The target is an ADF-H domain-containing protein from Spiruromorpha.

Target sequence: MLIKGLFLPIFDWTVHGAVEMGTLKICAVPADVKDELERFRFSRKRSTNALILKIDPVKQLIVLDRKLENCDPSVISDELPVQQPRYIVISYERVHDDGRLSYPLCLILYSPPGCCPQLRVMYAGSRNNLAKECQLNKNLEIREADELTKELLESKL

Starting binder: DDDDDDEDAEEILKLLYNIIYRQFKENGNISKETAMKVFESLKEEFKDDPNAELLDKIIDEIMEFIDEIEAARR

A model of the two together, with the target as the first chain:
Amino acid sequence: MLIKGLFLPIFDWTVHGAVEMGTLKICAVPADVKDELERFRFSRKRSTNALILKIDPVKQLIVLDRKLENCDPSVISDELPVQQPRYIVISYERVHDDGRLSYPLCLILYSPPGCCPQLRVMYAGSRNNLAKECQLNKNLEIREADELTKELLESKL
Amino acid sequence: DDDDDDEDAEEILKLLYNIIYRQFKENGNISKETAMKVFESLKEEFKDDPNAELLDKIIDEIMEFIDEIEAARR
């Protein structure tokens, strides 16, 4: 078993006293990004808005890449780099069949399959912690930027 | 002999090892529940990749290792 041989050097330290169970985190959400996410969640803007976040792989931190206001999904899609993953936090203006408006929040992982496997692990592995920090209940994944459409959002939100 | 898929799998394994090692070094343990959530996200990300089956096997071994540590601490 290859994996057990790699972990043998750490086996003896498993006997720790009252050490609290730690949350497995690949990348951290720094305080400035948490503040931006909070402001975004409590915005009362009556439009579709988005934050694009990225990982700094050296520091293993989630950072703000772009802020988009009053945009449609195609504008957000056009801002995504071709072969680099991103997170998108979207507040989508939804018009329901009865005319009611709502602004569901969603975390979208854009993970193109052609990008570096290490980045794909970092983004996929940090997604749930980011969603928890944002207090977001909706999680979506897209592989290609052109999957980010009004139709996709209407079907999943 | 050297395959891109094998090299990618080895690099993923090294990355996961370093992350798990760092967590144990800093906190003395790993919450099995949060580790499962992270690993479920990784399985979903790589589900259509040629390395999906190997990644599943690696994750299962890591979870077994976490179980062995928890059992030894009781």

All structures and binding outcomes here are computed, and none has been measured.

Step 1. Assume the binder takes Tyr21 to Phe, Asp49 to Leu and Ile62 to Met. Tyr21 rests on target Ile10, Asp49 forms a salt bridge with target Arg120, and Ile62 meets target Ile3. Is binding predicted to drop?

Prediction: Yes, and the starting binder remains the working design. Phe21 adds target Phe11, but Met62 only grazes Ile3, and Leu49 touches Arg120 without pairing with its charge. Either loss could contribute.

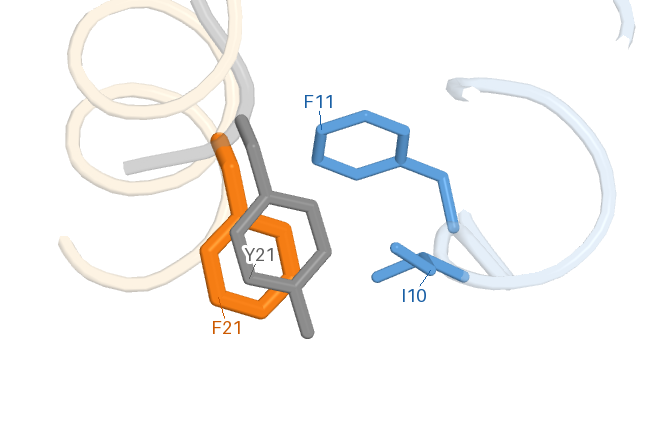
Binder Tyr21 to Phe beside target Ile10 and Phe11, with the old side chain gray, the new one orange and target residues blue. The close-ups each come from a single predicted structure, whose polar contacts are dashed; a bond that most other predictions lack is treated as absent in the text.

Step 2. Binder Gln23 hydrogen-bonds to the backbone of target Thr23 and touches target Leu24, Phe24 lies against target Trp13, and Ala35 brushes Leu24. Evaluate Gln23 to Glu, Phe24 to Lys and Ala35 to Leu: better binder, worse or equivalent?

Prediction: Much worse. The binder shifts, Glu23 only skims target Ile26, and Lys24 and Leu35 find no lasting partner. Losing the aromatic ring against Trp13 is one plausible cause.

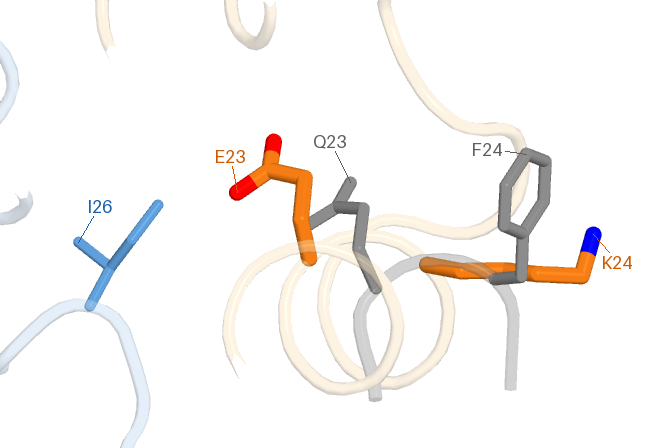
Binder Gln23 to Glu and Phe24 to Lys near target Ile26, with the old binder overlaid on the new pose.

Step 3. Binder Lys37 grazes target Asn128, while Glu45 forms salt bridges with target Arg120 and Arg143 and hydrogen-bonds to target Ser111. Is a variant with Lys37 to Gln and Glu45 to Lys stronger or weaker than the working design?

Prediction: Weaker. The binder moves, Gln37 has no stable contact, and Lys45 makes only glancing ones. A positive side chain probably suits this arginine-rich site poorly.

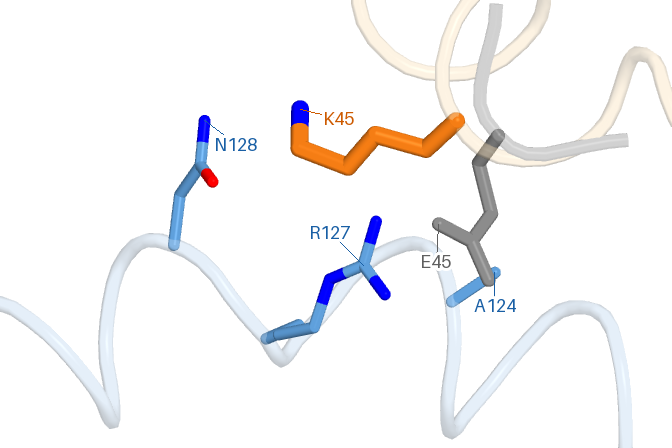
Binder Glu45 to Lys near target Ala124, Arg127 and Asn128, with the old binder overlaid on the new pose.

Step 4. Assume binder Lys37, at the fringe of target Asn128, becomes Met, and Phe46, which sits against target Arg120 and Val121, becomes Gln. Is binding predicted to drop?

Prediction: Yes, sharply. The variant cannot be placed reliably on the target, so its contacts are unknown. Polar glutamine may be a poor substitute for a ring that covers a nonpolar surface.

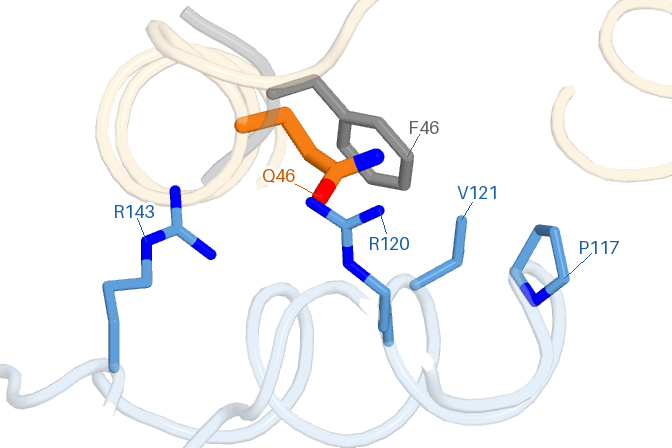
Binder Phe46 to Gln, overlaid on the earlier pose, with target Pro117, Arg120, Val121 and Arg143.

Step 5. Binder Asp8 touches target Pro117, and Glu64 has no regular partner. Evaluate Asp8 to Tyr with Glu64 to Lys: better, worse or equivalent?

Prediction: About equivalent, so neither is kept. Tyr8 still meets Pro117 and Lys64 stays free, suggesting that both positions are tolerant.

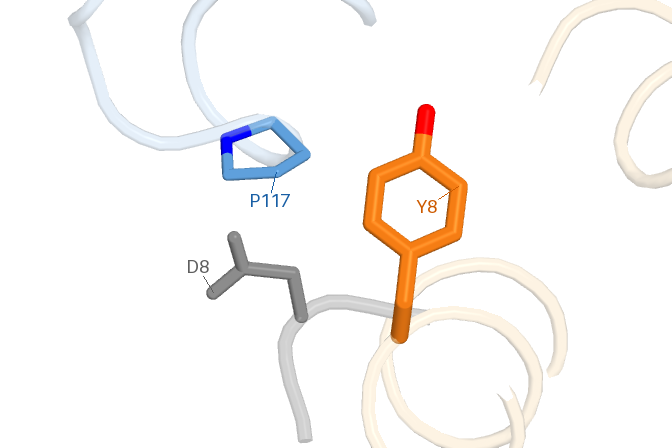
Binder Asp8 to Tyr beside target Pro117.

Step 6. Binder Lys37 lightly touches target Asn128, and Leu42 rests on target Val121 and Ala124. Do Lys37 to Glu and Leu42 to Ile give a stronger or weaker binder?

Prediction: Stronger, and both enter the working design. Glu37 forms a salt bridge with target Lys132, while Ile42 keeps the leucine's contacts and adds target Gly125. Charge pairing and a closer fit to the target helix may both help.

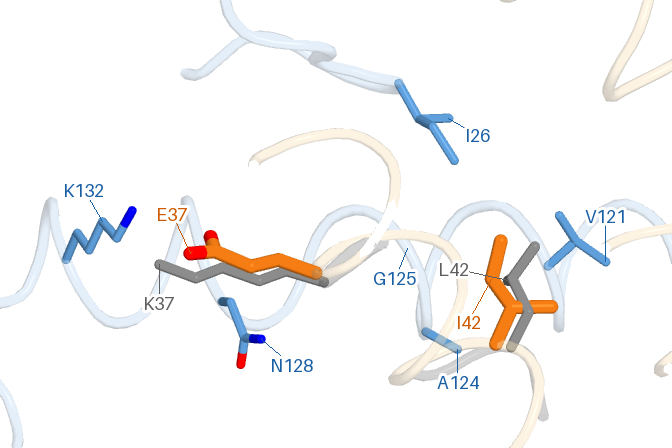
Binder Leu42 to Ile and Lys37 to Glu with target Val121, Ala124, Gly125, Asn128 and Lys132.

Step 7. Assume binder Phe39, against target Leu24, becomes Ile, and Phe65, against target Phe7 and Phe11, becomes Leu. Is binding predicted to drop?

Prediction: No, it stays about level, and the working design is unchanged. Ile39 loses contact, while Leu65 meets target Ile3 and Trp13 instead. This stretch of the target seems to accept different hydrophobic arrangements.

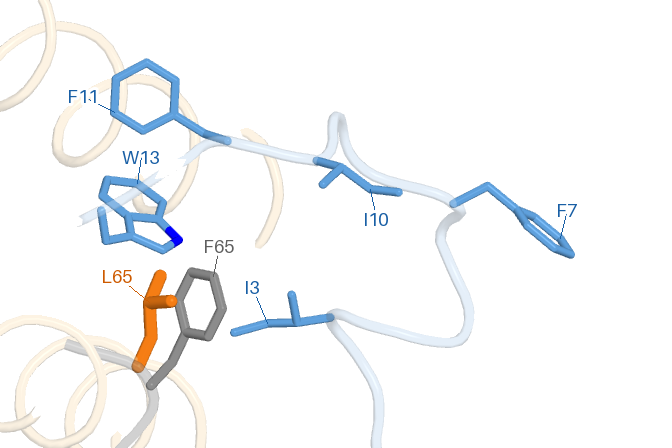
Binder Phe65 to Leu among target Ile3, Phe7, Ile10, Phe11 and Trp13.

Step 8. Binder Glu11 hydrogen-bonds to target Gln118, and Leu15 touches target Gln118, Val121 and Met122. Evaluate Glu11 to Asn with Leu15 to Ser: better, worse or equivalent?

Prediction: Roughly equivalent, and neither is adopted. Asn11 touches Gln118 without the hydrogen bond, and Ser15 keeps Gln118 and Val121 but misses Met122. Neither lost contact appears essential.

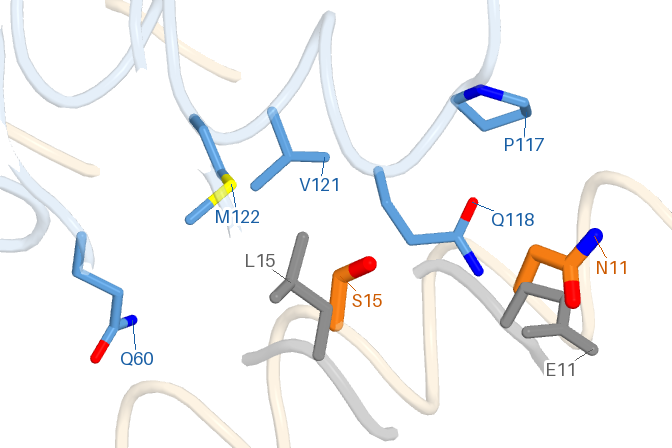
Binder Leu15 to Ser and Glu11 to Asn near target Gln118, Val121 and Met122.

Step 9. Binder Arg22 hydrogen-bonds to target Gln60, Val38 nestles against target Leu24, Ile26 and Gly125, and Glu61 touches target Ile3. Is the variant with Arg22 to Glu, Val38 to Glu and Glu61 to Gln stronger or weaker?

Prediction: Far weaker, with no trustworthy bound arrangement. Burying a charge at position 38 is likely costly, though reversing the charge at 22 could matter too.

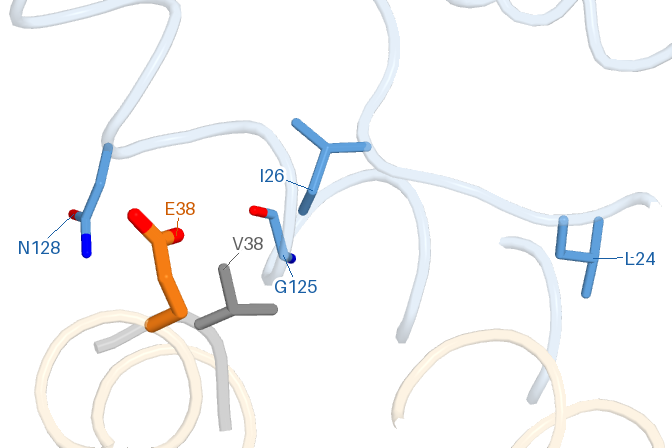
Binder Val38 to Glu with target Leu24, Ile26, Gly125 and Asn128.

Step 10. Assume the binder takes Tyr21 to Phe, Ser31 to Gly and Glu45 to Arg. Tyr21 touches target Ile10, Ser31 shares a backbone hydrogen bond with target Gly22, and Glu45 pairs with target Arg120 and Arg143. Is binding predicted to drop?

Prediction: Yes. Phe21 moves to target Phe11 and Trp13, and Gly31 bonds to the backbone of target Val19 and Met21. Arg45 pairs with target Glu141, but loses the arginine bridges and sits near the like charge of target Arg127, probably a poor exchange.

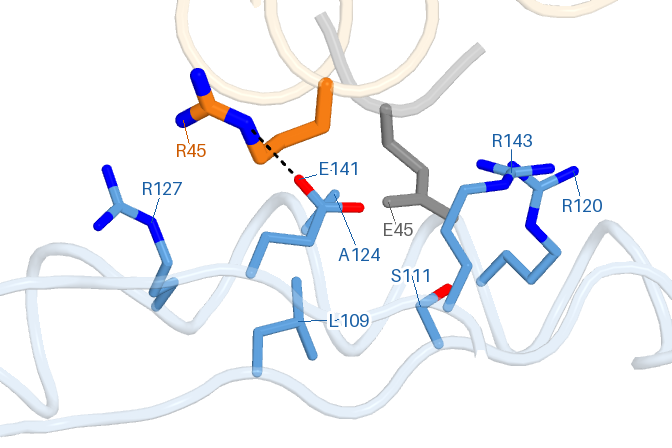
Binder Glu45 to Arg among target Ser111, Arg120, Arg127, Glu141 and Arg143.

Step 11. Binder Glu11 hydrogen-bonds to target Gln118, and Ile19 rests on target Ile26. Evaluate Glu11 to Gly with Ile19 to Val: better, worse or equivalent?

Prediction: Better, and both are carried forward. Gly11 hardly reaches Gln118, while Val19 touches both Ile26 and target Leu24. Binder Ile20 and Ala35 also settle against Leu24, so the smaller side chains may let the binder sit more snugly.

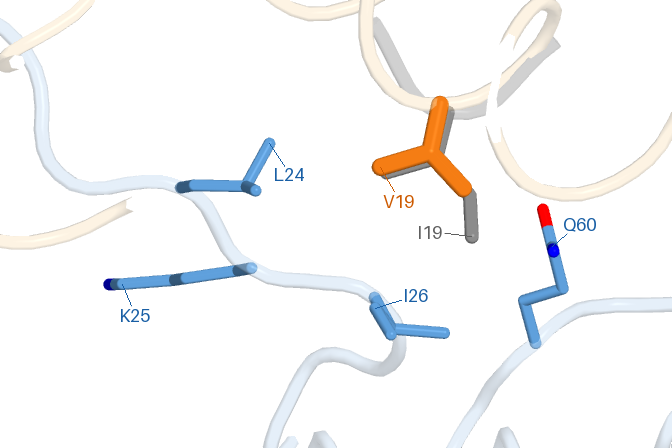
Binder Ile19 to Val near target Leu24, Lys25, Ile26 and Gln60.

Step 12. Binder Ser41 hydrogen-bonds to target Asn128, while Asn27 and Glu44 have no lasting contacts. Do Asn27 to Gln, Ser41 to Asn and Glu44 to His make the binder stronger or weaker?

Prediction: Neither, so the working design stands. Gln27 grazes target Gly22, Asn41 preserves the bond to Asn128, and His44 adds one to target Glu141. That extra bond may be too exposed to water to count for much.

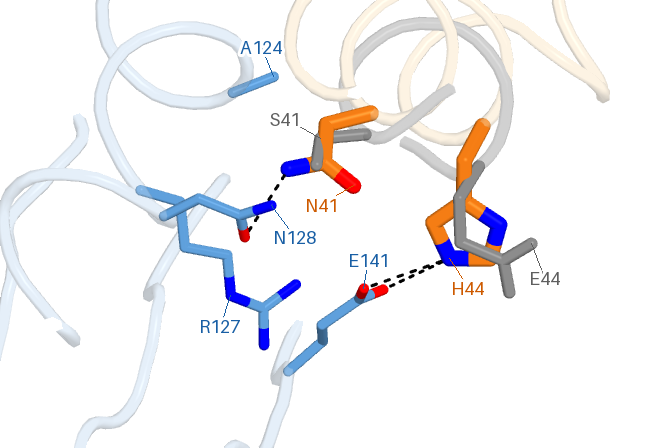
Binder Ser41 to Asn and Glu44 to His near target Arg127, Asn128 and Glu141.

Step 13. Assume binder Leu15, now against target Val121 and Met122, becomes Val, and Glu70, which has no steady partner, becomes Leu. Is binding predicted to drop?

Prediction: Yes. Val15 trades Val121 for target Gln118, Leu70 stays free, and binder Arg22 loses its bond to target Gln60. Since serine is tolerated at 15, smaller size alone does not explain this, and the cause is unclear.

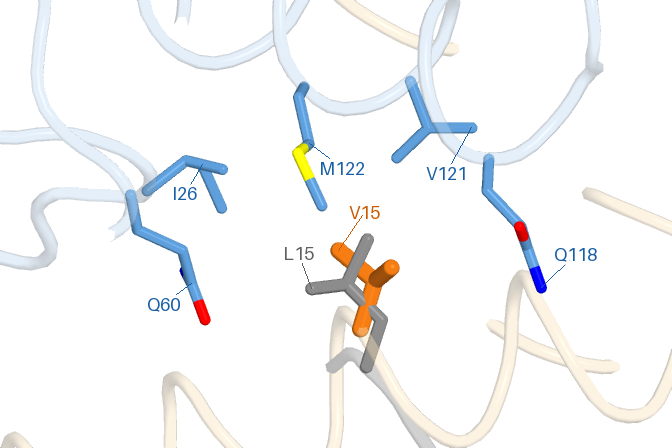
Binder Leu15 to Val near target Gln118, Val121 and Met122.

Step 14. In a binder loop, Asn29 hydrogen-bonds to the backbone of target Glu20 and Gly22, and Ile30 touches target Leu24. Evaluate Asn29 to His with Ile30 to Glu: better, worse or equivalent?

Prediction: Worse. His29 touches target Val19 without those bonds, Glu30 only brushes Leu24, and binder Ser31 and Thr34 lose their bonds to the target backbone. The two loops seem to lose their fit.

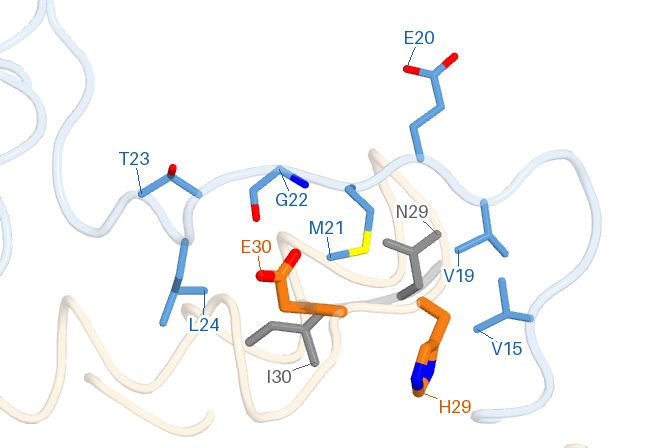
Binder Asn29 to His and Ile30 to Glu along target Val19, Glu20, Gly22 and Leu24.

Step 15. Binder Leu13 touches target Ile3, and Glu45 engages target Ser111, Arg120 and Arg143. Is the variant with Leu13 to Val and Glu45 to Leu stronger or weaker?

Prediction: Weaker. Val13 adds target Leu2 and Leu6, and Leu45 lies against target Leu109, Ala124 and Glu141, but the salt bridges vanish. Together with the lysine and arginine variants, this suggests that the negative charge at 45 matters.

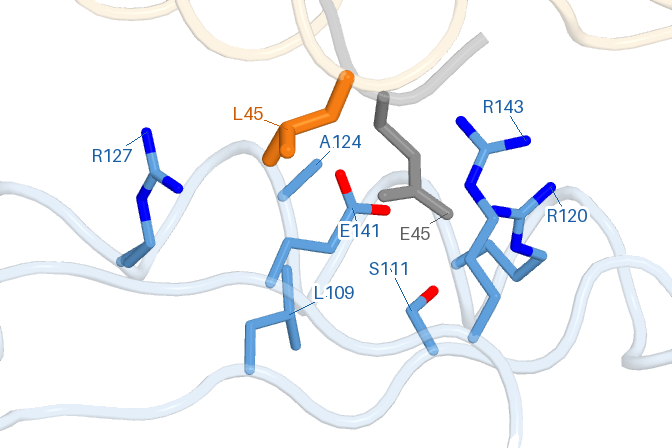
Binder Glu45 to Leu among target Leu109, Arg120, Ala124, Glu141 and Arg143.

Step 16. Assume binder Tyr17, now touching target Ile3, becomes Leu, and Ile42, against target Val121, Ala124 and Gly125, becomes Tyr. Is binding predicted to drop?

Prediction: Yes, steeply, and no dependable complex emerges. Tyrosine may be too bulky where isoleucine lies close to the target helix, although losing the ring at 17 may also hurt.

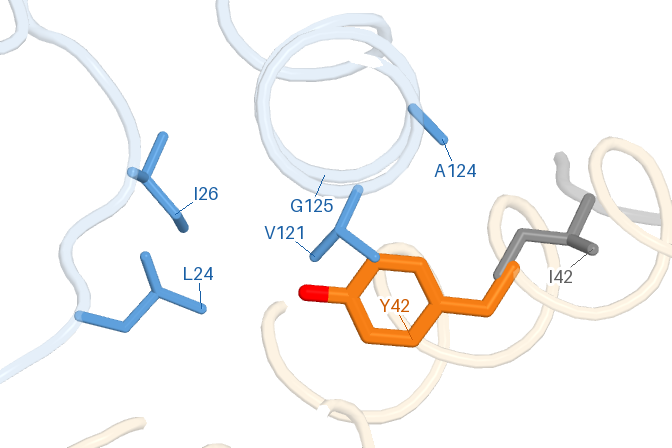
Binder Ile42 to Tyr with target Val121, Ala124 and Gly125.

Step 17. Binder Gln23 touches target Gly22, Thr34 touches target Thr23 and bonds to the backbone of target Leu24, and Val38 meets target Leu24, Ile26 and Gly125. Evaluate Gln23 to Glu, Thr34 to Glu and Val38 to Ile: better, worse or equivalent?

Prediction: Better, and all three join the working design. Glu23 touches Leu24 and bonds to the backbone of target Lys25, Glu34 keeps the threonine's contacts and adds one with Leu24, and Ile38 may fill the valine's site more fully. Binder Lys25 also pairs with target Asp12. Glu23 appears in step 2 as well, so that drop probably reflects the replacements accompanying it.

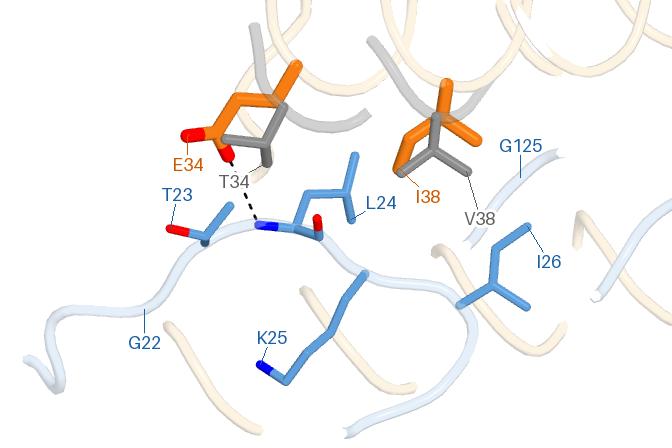
Binder Val38 to Ile and Thr34 to Glu near target Thr23, Leu24, Ile26 and Gly125.

Step 18. Binder Glu26 skims target Glu20, and Ser41 hydrogen-bonds to target Asn128. Do Glu26 to Ala and Ser41 to Asn give a stronger or weaker binder?

Prediction: Neither, and they are not kept. Ala26 loses touch with the target, and Asn41 again holds Asn128, so either small polar residue seems to serve.

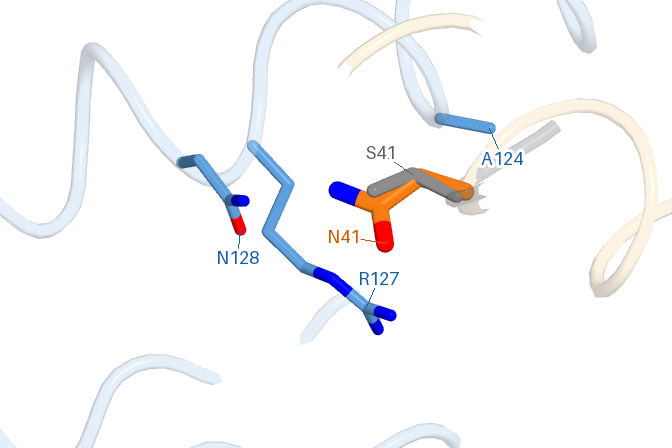
Binder Ser41 to Asn near target Ala124, Arg127 and Asn128.

The best design overall comes from step 17 and carries Gly11, Val19, Glu23, Glu34, Glu37, Ile38 and Ile42. It is predicted to bind far better than the starting binder, with a confidently modelled interface.

Final binder: DDDDDDEDAEGILKLLYNVIYREFKENGNISKEEAMEIFESIKEEFKDDPNAELLDKIIDEIMEFIDEIEAARR

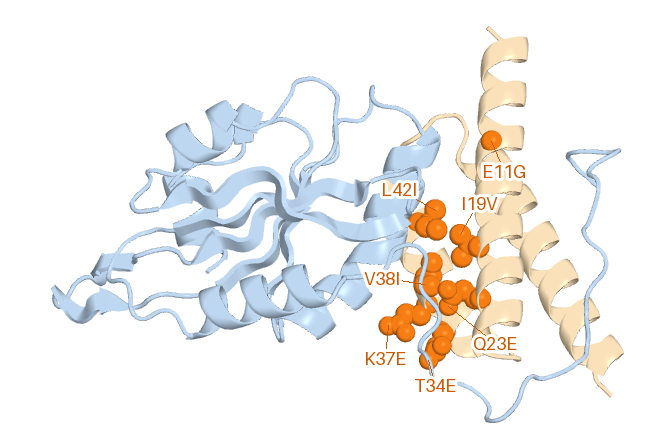
The final complex, with the target pale blue, the binder pale orange and side chains that differ from the start as orange spheres.

What does this target want from a binder? The predictions favor compact, branched hydrophobic residues at binder positions 19, 38 and 42, covering target Leu24, Ile26, Val121, Ala124 and Gly125. They favor aromatic rings at binder 46, against target Arg120 and Val121, and at binder 24, against target Phe11 and Trp13.

Around that core, they favor glutamate at binder 45 for target Arg120 and Arg143, with Asp49 also pairing with Arg120. Binder Arg22, Glu23 and Glu34 hydrogen-bond to the target backbone from Leu24 to Ile26, and serine or asparagine at binder 41 reaches target Asn128.

The predictions disfavor a positive or nonpolar residue at binder 45, a charge at 38, a bulky ring at 42, polar replacements at 24 or 46, and disturbing the loop at 29 and 30. Every step combines replacements, so each of these single-position preferences is an inference.